A tryptophan on a loop of the target, flanked by a leucine-rich helix and a pair of tyrosines, was the most distinctive residue of the binding site. The target was an ER-bound oxygenase mpaB/mpaB'/Rubber oxygenase catalytic domain-containing protein from Gammaproteobacteria, and the binder was a 71-residue minibinder that met it with two helices. Every verdict on binding here came from scoring the interface of a predicted structure, so neither structures nor outcomes were measured.

Target sequence: MSNNFDIWIVISYSWTEIGLEEQEFAKYAEKIIANHQTWEDVNSIIIKDVCASFAFESFLLFPCMLWFLMPDWEYDNDYLKNRMKSWYAKPYWTHFMNPLRVLGFPLALIFSNGVRKKLKHEYQKIILK

Starting binder sequence: SVAEKFQNMLEAASKTSKAFDVFIPAFLKVIRNGGTDPDDLRELAEAMADMQDHLFEAVEKEDEFDDAVAN

Backbone model:
Amino acid sequence: MSNNFDIWIVISYSWTEIGLEEQEFAKYAEKIIANHQTWEDVNSIIIKDVCASFAFESFLLFPCMLWFLMPDWEYDNDYLKNRMKSWYAKPYWTHFMNPLRVLGFPLALIFSNGVRKKLKHEYQKIILK
Amino acid sequence: SVAEKFQNMLEAASKTSKAFDVFIPAFLKVIRNGGTDPDDLRELAEAMADMQDHLFEAVEKEDEFDDAVAN
């Protein structure tokens, strides 16, 4: 099982109207810390891998965001597993040959900000215990 | 080819954009009419399904382009 999959699950909710409850963030934070990752390591994976992967959707969904609309679908686990595997199977630099990903990357940071802050909060609560 | 995969990705992105142009007005119509007209609700559901199909296809074409670049 990839150490990063729970991170991909949680952060993927940044691109859906369906969100996670606070207790669900806490459960995912526990799963993520069990792999002995610092928050800095987790945040690096979030920004460099998940946000970059979803940058394309961020570019395409930007018009919906301007109307304060988000779709209400959910990414199922099998889809996310395959997406994550495809992302890590390619050399990192090749992902950025797509100009739409480059344009969407700042938007992905905006889309993911709320979910990133909630996960960080729960992660830090566990570390302080 | 890489160029062919890039064009396929751009075409899928264009179709997704057109689907958003249908979805946004359908959603606003439901909001404007108070969310009680069955024809408005059906139209919105159809537009959402179409938008979802096109977006996921566009992501699939992006992955094919990325694969071609990686090779």

Each mutant carried one or two swaps in the binder and was compared with the working design, the best variant up to that point.

## Mutant 1: positions 27 and 48

With F27→K in the first helix and M48→N in the second, the binder scored far above the starting design. K27 kept the phenylalanine's contact with target L69 and added a salt bridge to target E17. M48 had rested on target P71 and W73, whereas N48 lay against target D72 and hydrogen-bonded to its backbone. Polar side chains plausibly suited these loops, although neither swap was tested alone. Both entered the working design.

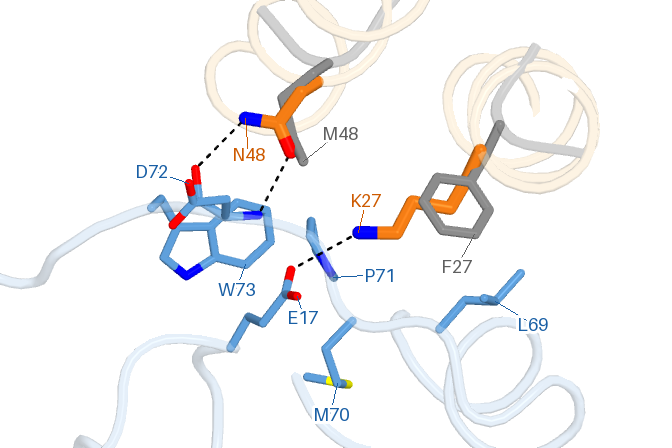
M48→N and F27→K, with old side chains in gray, new ones in orange and target residues, including E17, L69, D72 and W73, in blue. Only one of the repeated predictions is pictured each time, with dashes for its possible hydrogen bonds; the text counts only contacts that most of the models share.

## Mutant 2: position 32

R32→K, in the first helix, left the score essentially unchanged. Neither side chain made lasting contact with the target, and the positive charge was conserved. R32 stayed.

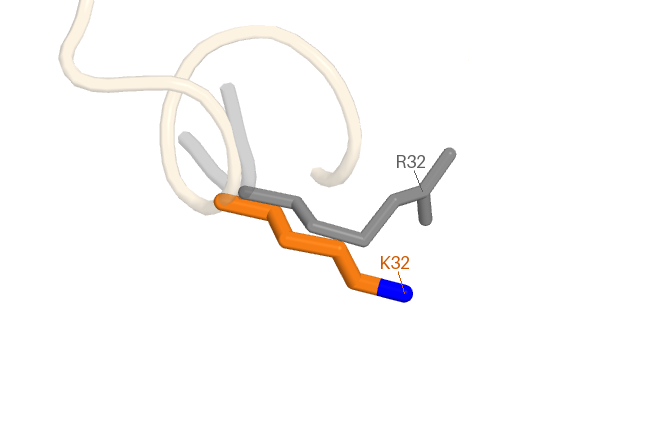
R32→K, with no target residue near enough to be drawn.

## Mutant 3: position 23

F23→E came out level in the prediction. The ring, on the first helix, had covered target C64, M70 and P71, while the glutamate lay against target L69. Binder K27 lost its salt bridge and N48 its backbone hydrogen bond, but binder F20 gained target W67 and L69, and K27 bonded to the backbone of that tryptophan. These gains may have offset the losses. The swap was not kept.

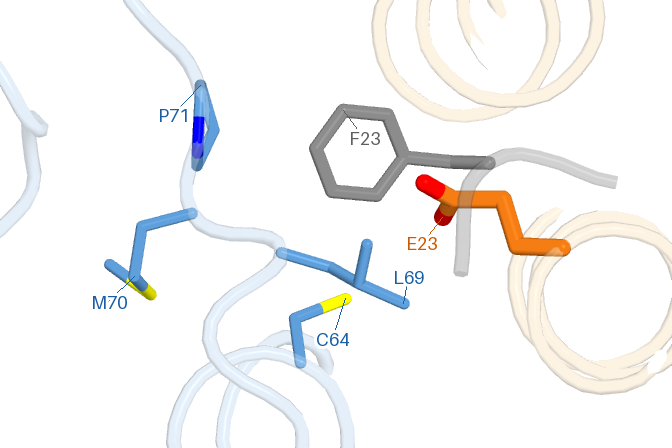
F23→E beside target C64, L69, M70 and P71.

## Mutant 4: positions 6 and 63

The mutant carrying F6→I and D63→Y was predicted to bind worse. Early in the first helix, the smaller isoleucine no longer reached target P99. In the second, D63 had formed a hydrogen bond with target S86 and a salt bridge with K90; the tyrosine bonded to target S53 and R83 instead, but had no charge to offer the lysine. Either loss could have been responsible, and both swaps were dropped.

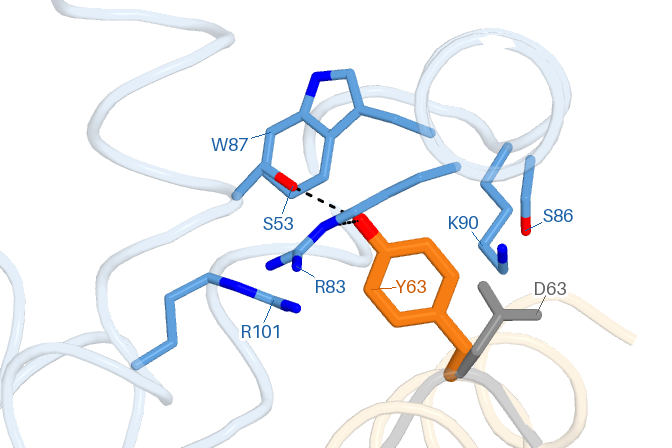
D63→Y among target residues including S53, R83, S86 and K90.

## Mutant 5: position 62

E62→I, in the second helix, was inferior by the score. Isoleucine still touched target F56 but gave up the glutamate's hydrogen bond to target N98 and salt bridge to target R101, and farther off binder K27 lost its salt bridge. The polar contacts apparently outweighed any repulsion between E62 and nearby target E57. E62 was retained.

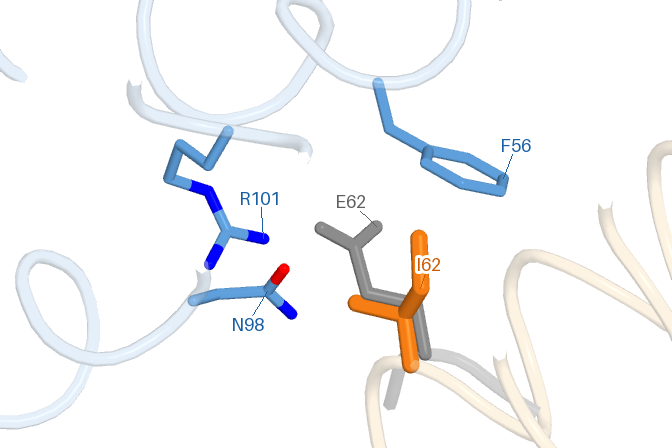
E62→I with target F56, N98 and R101.

## Mutant 6: positions 9 and 27

Combining M9→Y with K27→I, both in the first helix, put the mutant far behind in the prediction. M9 had sat against target F56 and N98, and K27 had engaged target E17 and L69. The mutant could not be placed reliably on the target, so no new contacts were available to explain the result. Crowding by the tyrosine and loss of the lysine's charge were both possible causes. Neither swap was carried forward.

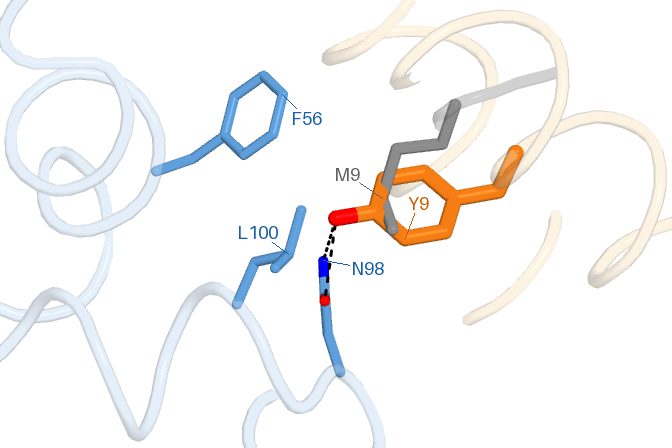
M9→Y near target F56, N98 and L100.

## Mutant 7: position 16

T16→Y scored on a par with the working design. Both residues leaned from the first helix onto target L60, and the tyrosine also hydrogen-bonded to its backbone. Meanwhile binder F23 lost its packing with target M70, and binder N48 with target D72, perhaps cancelling any benefit. T16 remained.

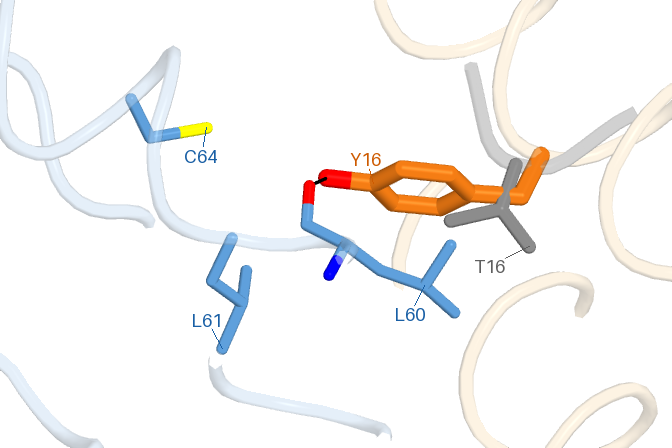
T16→Y beside target L60, L61 and C64.

## Mutant 8: positions 52 and 63

Together, Q52→R and D63→E in the second helix were predicted to stabilize the complex. Their target partners did not change: W73 for position 52, and S86 and K90 for position 63. Elsewhere, binder M9, V59 and A70 gained contact with target L100, F56 and K90, respectively. Arginine can stack its charged group on a tryptophan, and glutamate reaches farther than aspartate, so either might have helped. Both joined the working design.

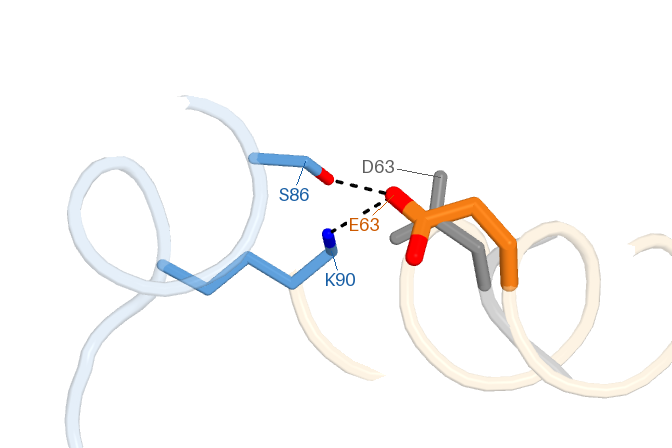
D63→E with target S86 and K90.

## Mutant 9: positions 20 and 62

F20→V paired with E62→W was predicted to bind about as well as the working design. In the first helix, valine kept target P63 and C64 but let go of L60 and L61. The tryptophan lay against target F56 and R101 without the glutamate's hydrogen bond or salt bridge. A level result could have meant two neutral swaps or two opposing ones, and the pair was not adopted.

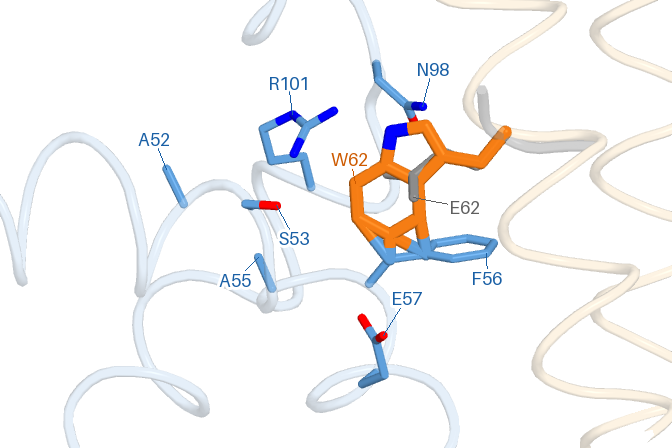
E62→W among target residues including F56, E57, N98 and R101.

## Mutant 10: positions 23 and 62

The score hardly moved with F23→V and E62→H. Valine only grazed target L69, abandoning the ring's contacts with target C64, M70 and P71. Histidine stayed on target F56 and replaced the salt bridge to target R101 with a hydrogen bond, while binder D66 took over the bond to target N98, which may have preserved enough of the polar network. Binder K27 and N48 lost their salt bridge and backbone bond, respectively, at no evident net cost. The working design stood.

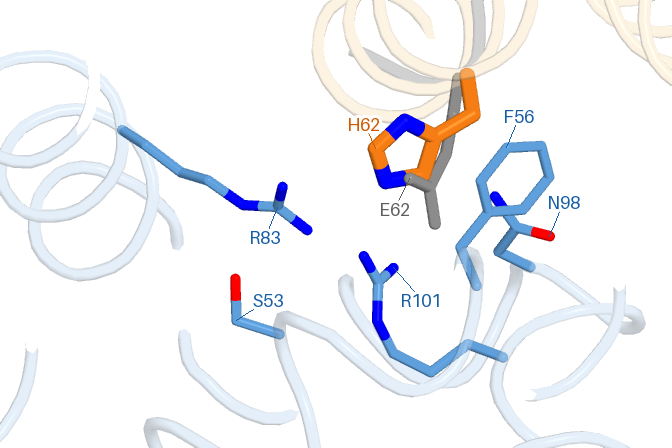
E62→H near target residues including F56, N98 and R101.

## Mutant 11: positions 56 and 64

F56→H and E64→K, both in the second helix, scored below the working design. Binder F56 had nestled among target W73, Y75 and Y79, and the smaller, more polar histidine held none of them steadily. Position 64 had no stable contact before or after. Lost aromatic packing was therefore the likelier cause, though a longer-range effect of the charge reversal could not be excluded. Both swaps were discarded.

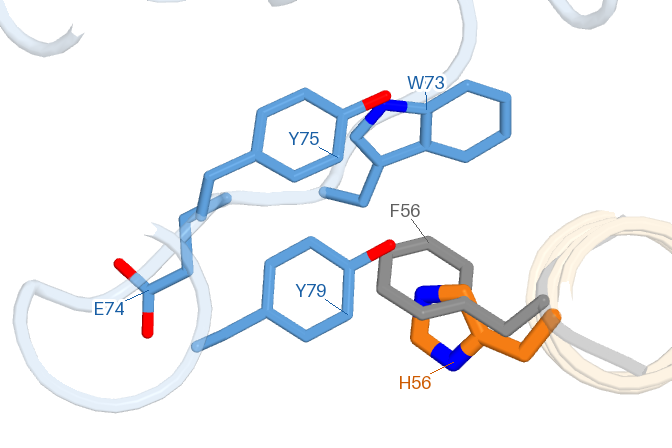
F56→H beside target W73, E74, Y75 and Y79.

## Mutant 12: position 20

On its own, F20→V came out far ahead in the prediction. The phenylalanine had spanned target L60, L61, P63 and C64, whereas valine touched only P63 and C64. Around it, binder A13 reached target L60 and binder F23 and I24 reached target L69, while contacts with target W67 and L100 lapsed. The smaller side chain seemingly let the first helix settle more favorably, and V20 entered the working design.

Because mutant 9 differed from this one only by E62→W, the tryptophan had evidently cancelled the valine's gain there.

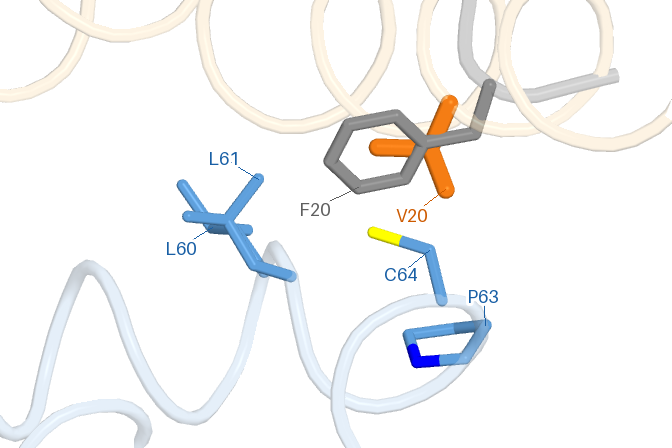
F20→V with target L60, L61, P63 and C64.

## Mutant 13: positions 23 and 70

F23→K with A70→H was predicted to destabilize the complex. Lysine kept target L69 and bonded to the backbone of target M70, but lost the ring's packing on C64 and M70. At the end of the second helix, histidine rested on target P91, which alanine had only brushed, and nearby binder D66 lost its salt bridge to target R101. Since position 23 had tolerated glutamate, loss of the ring alone was a doubtful explanation. Neither swap was retained.

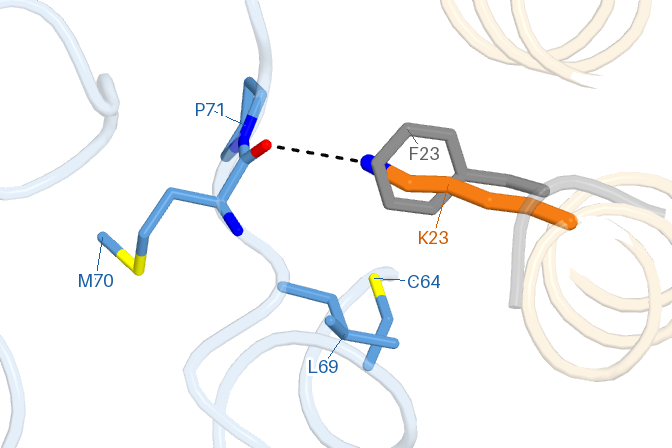
F23→K beside target C64, L69, M70 and P71.

## Mutant 14: positions 28 and 56

A mutant bearing L28→S and F56→M was neither superior nor inferior by the score. Serine, in the first helix, kept only a trace of the leucine's contact with target L69. Methionine lost target W73 but, unlike histidine earlier, held Y75 and Y79, suggesting that a flexible hydrophobic chain could stand in for the ring. Binder K27 also gained bonds to target D72 and the backbone of M70, which may have masked a cost. The pair was set aside.

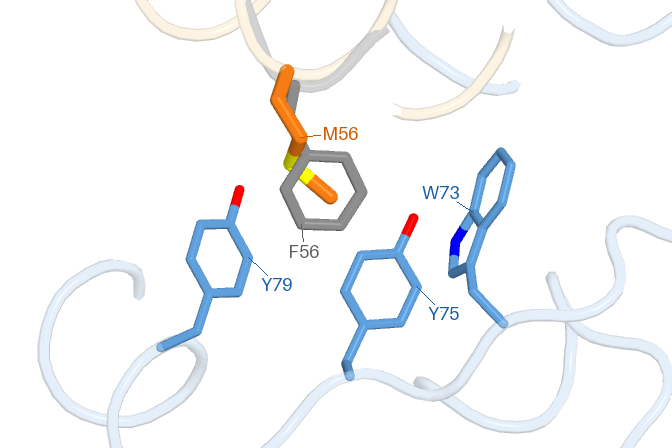
F56→M among target W73, Y75 and Y79.

## Mutant 15: position 9

M9→T made no appreciable difference to predicted binding. Threonine kept the contact with target F56 and lost that with target N98, so the methionine's extra reach appeared dispensable. With nothing gained, M9 stayed.

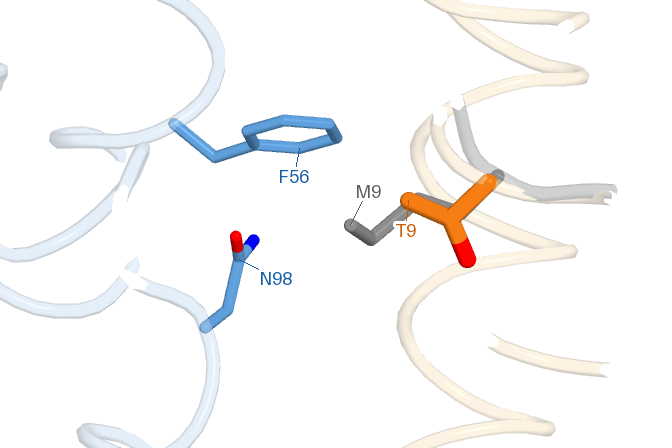
M9→T with target F56 and N98.

## Mutant 16: position 28

L28→I roughly tied with the working design. Both isomers lay against target L69, which seemed indifferent to where the side chain branched. The leucine was kept.

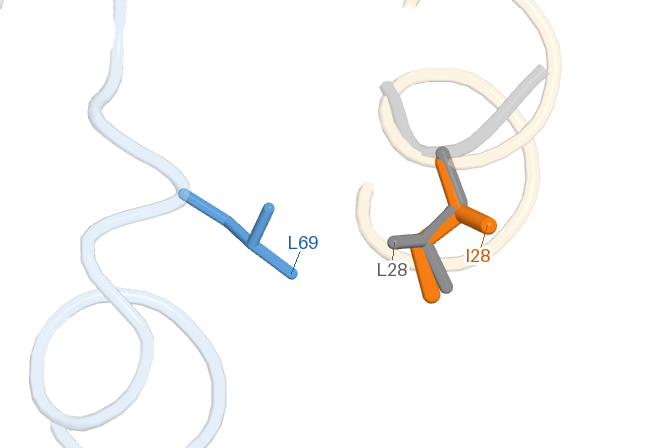
L28→I beside target L69.

## Mutant 17: positions 6 and 48

F6→Y and N48→S together came out even in the prediction. Tyrosine preserved the ring contact with target P99 that isoleucine had lost. Serine still hydrogen-bonded to target D72, though without the asparagine's backbone bond or its packing on target D72 and W73. Each swap arguably conserved the essential chemistry of its position, but neither was taken up.

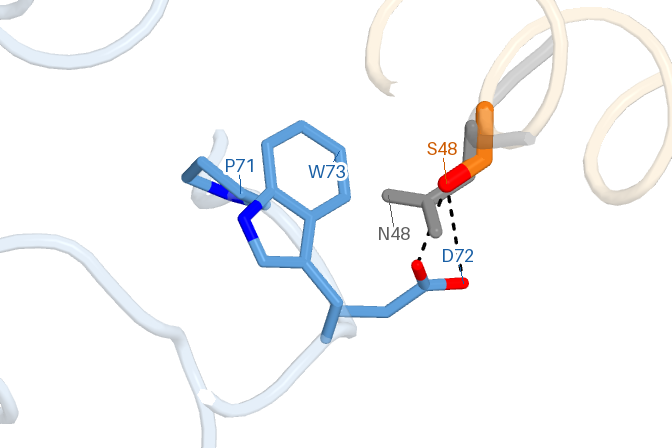
N48→S near target P71, D72 and W73.

## Mutant 18: positions 16 and 52

With T16→V and R52→H, the score stayed about the same. Valine, similar to threonine in shape, still met target L60, and histidine took the arginine's place against target W73. Neither the hydroxyl nor a full positive charge appeared necessary. The working design was unchanged.

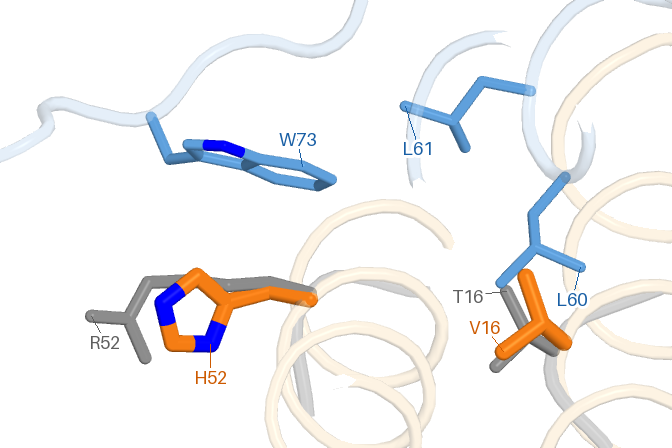
T16→V and R52→H with target L60, L61 and W73.

## Mutant 19: positions 14 and 52

S14→V combined with R52→K was predicted to bind no better and no worse. Position 14, in the first helix, had no lasting target contact in either form, and lysine lay on target W73 as arginine had. That tryptophan seemed to accept a range of partners. These swaps were also left out.

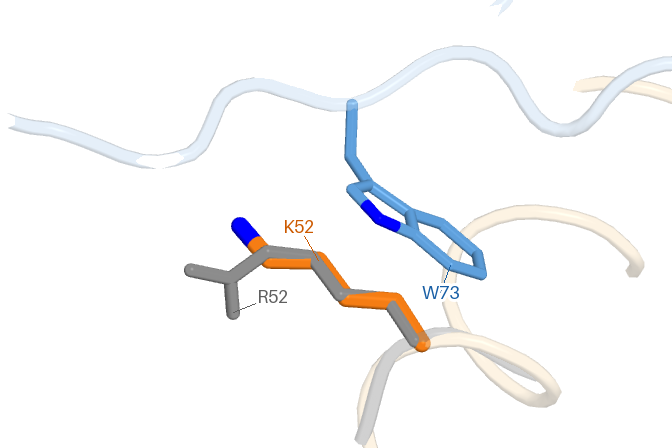
R52→K beside target W73.

## The resulting design

The best design overall was mutant 12, which carried F20→V, F27→K, M48→N, Q52→R and D63→E. It scored far above the starting design, and its interface was predicted with confidence.

Final binder sequence: SVAEKFQNMLEAASKTSKAVDVFIPAKLKVIRNGGTDPDDLRELAEANADMRDHLFEAVEKEEEFDDAVAN

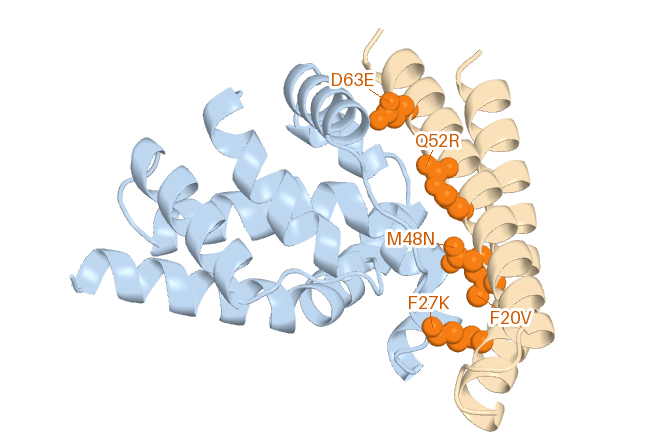
The whole final complex, with the target in pale blue, the binder in pale orange and side chains that differ from the start as orange spheres.

Along the binder's first helix, the predictions favored a compact hydrophobic residue at position 20 against target P63 and C64, the only large gain traced to a single swap. They also favored, as a pair, lysine at 27 near target E17 and L69 and a small hydrogen-bonding residue at 48, on the second helix, beside target D72. An aromatic ring at binder position 6 maintained contact with target P99.

Farther along the second helix, the favored pattern was a sizeable hydrophobic residue at 56 against target Y75 and Y79, and glutamate at 62 facing target N98 and R101. Arginine at 52, over target W73, and glutamate at 63 helped jointly, although lysine or histidine seemed to serve at 52, and E63 was not among the steady contacts of the final model. Binder M51, L55, F65 and V69 supplied further packing, and D66 and D67 paired with target R101 and K90, but none of these was varied.

The predictions argued most clearly against phenylalanine at binder position 20 and isoleucine or tryptophan at 62. The combination of Y9 with I27 fared far worse than its parent, and I6 with Y63, H56 with K64, and K23 with H70 also fell behind, without either member being isolated as the cause. Overall, the modelled target preferred well-fitted hydrophobic side chains on its nonpolar patches, with complementary charges and hydrogen bonds around them.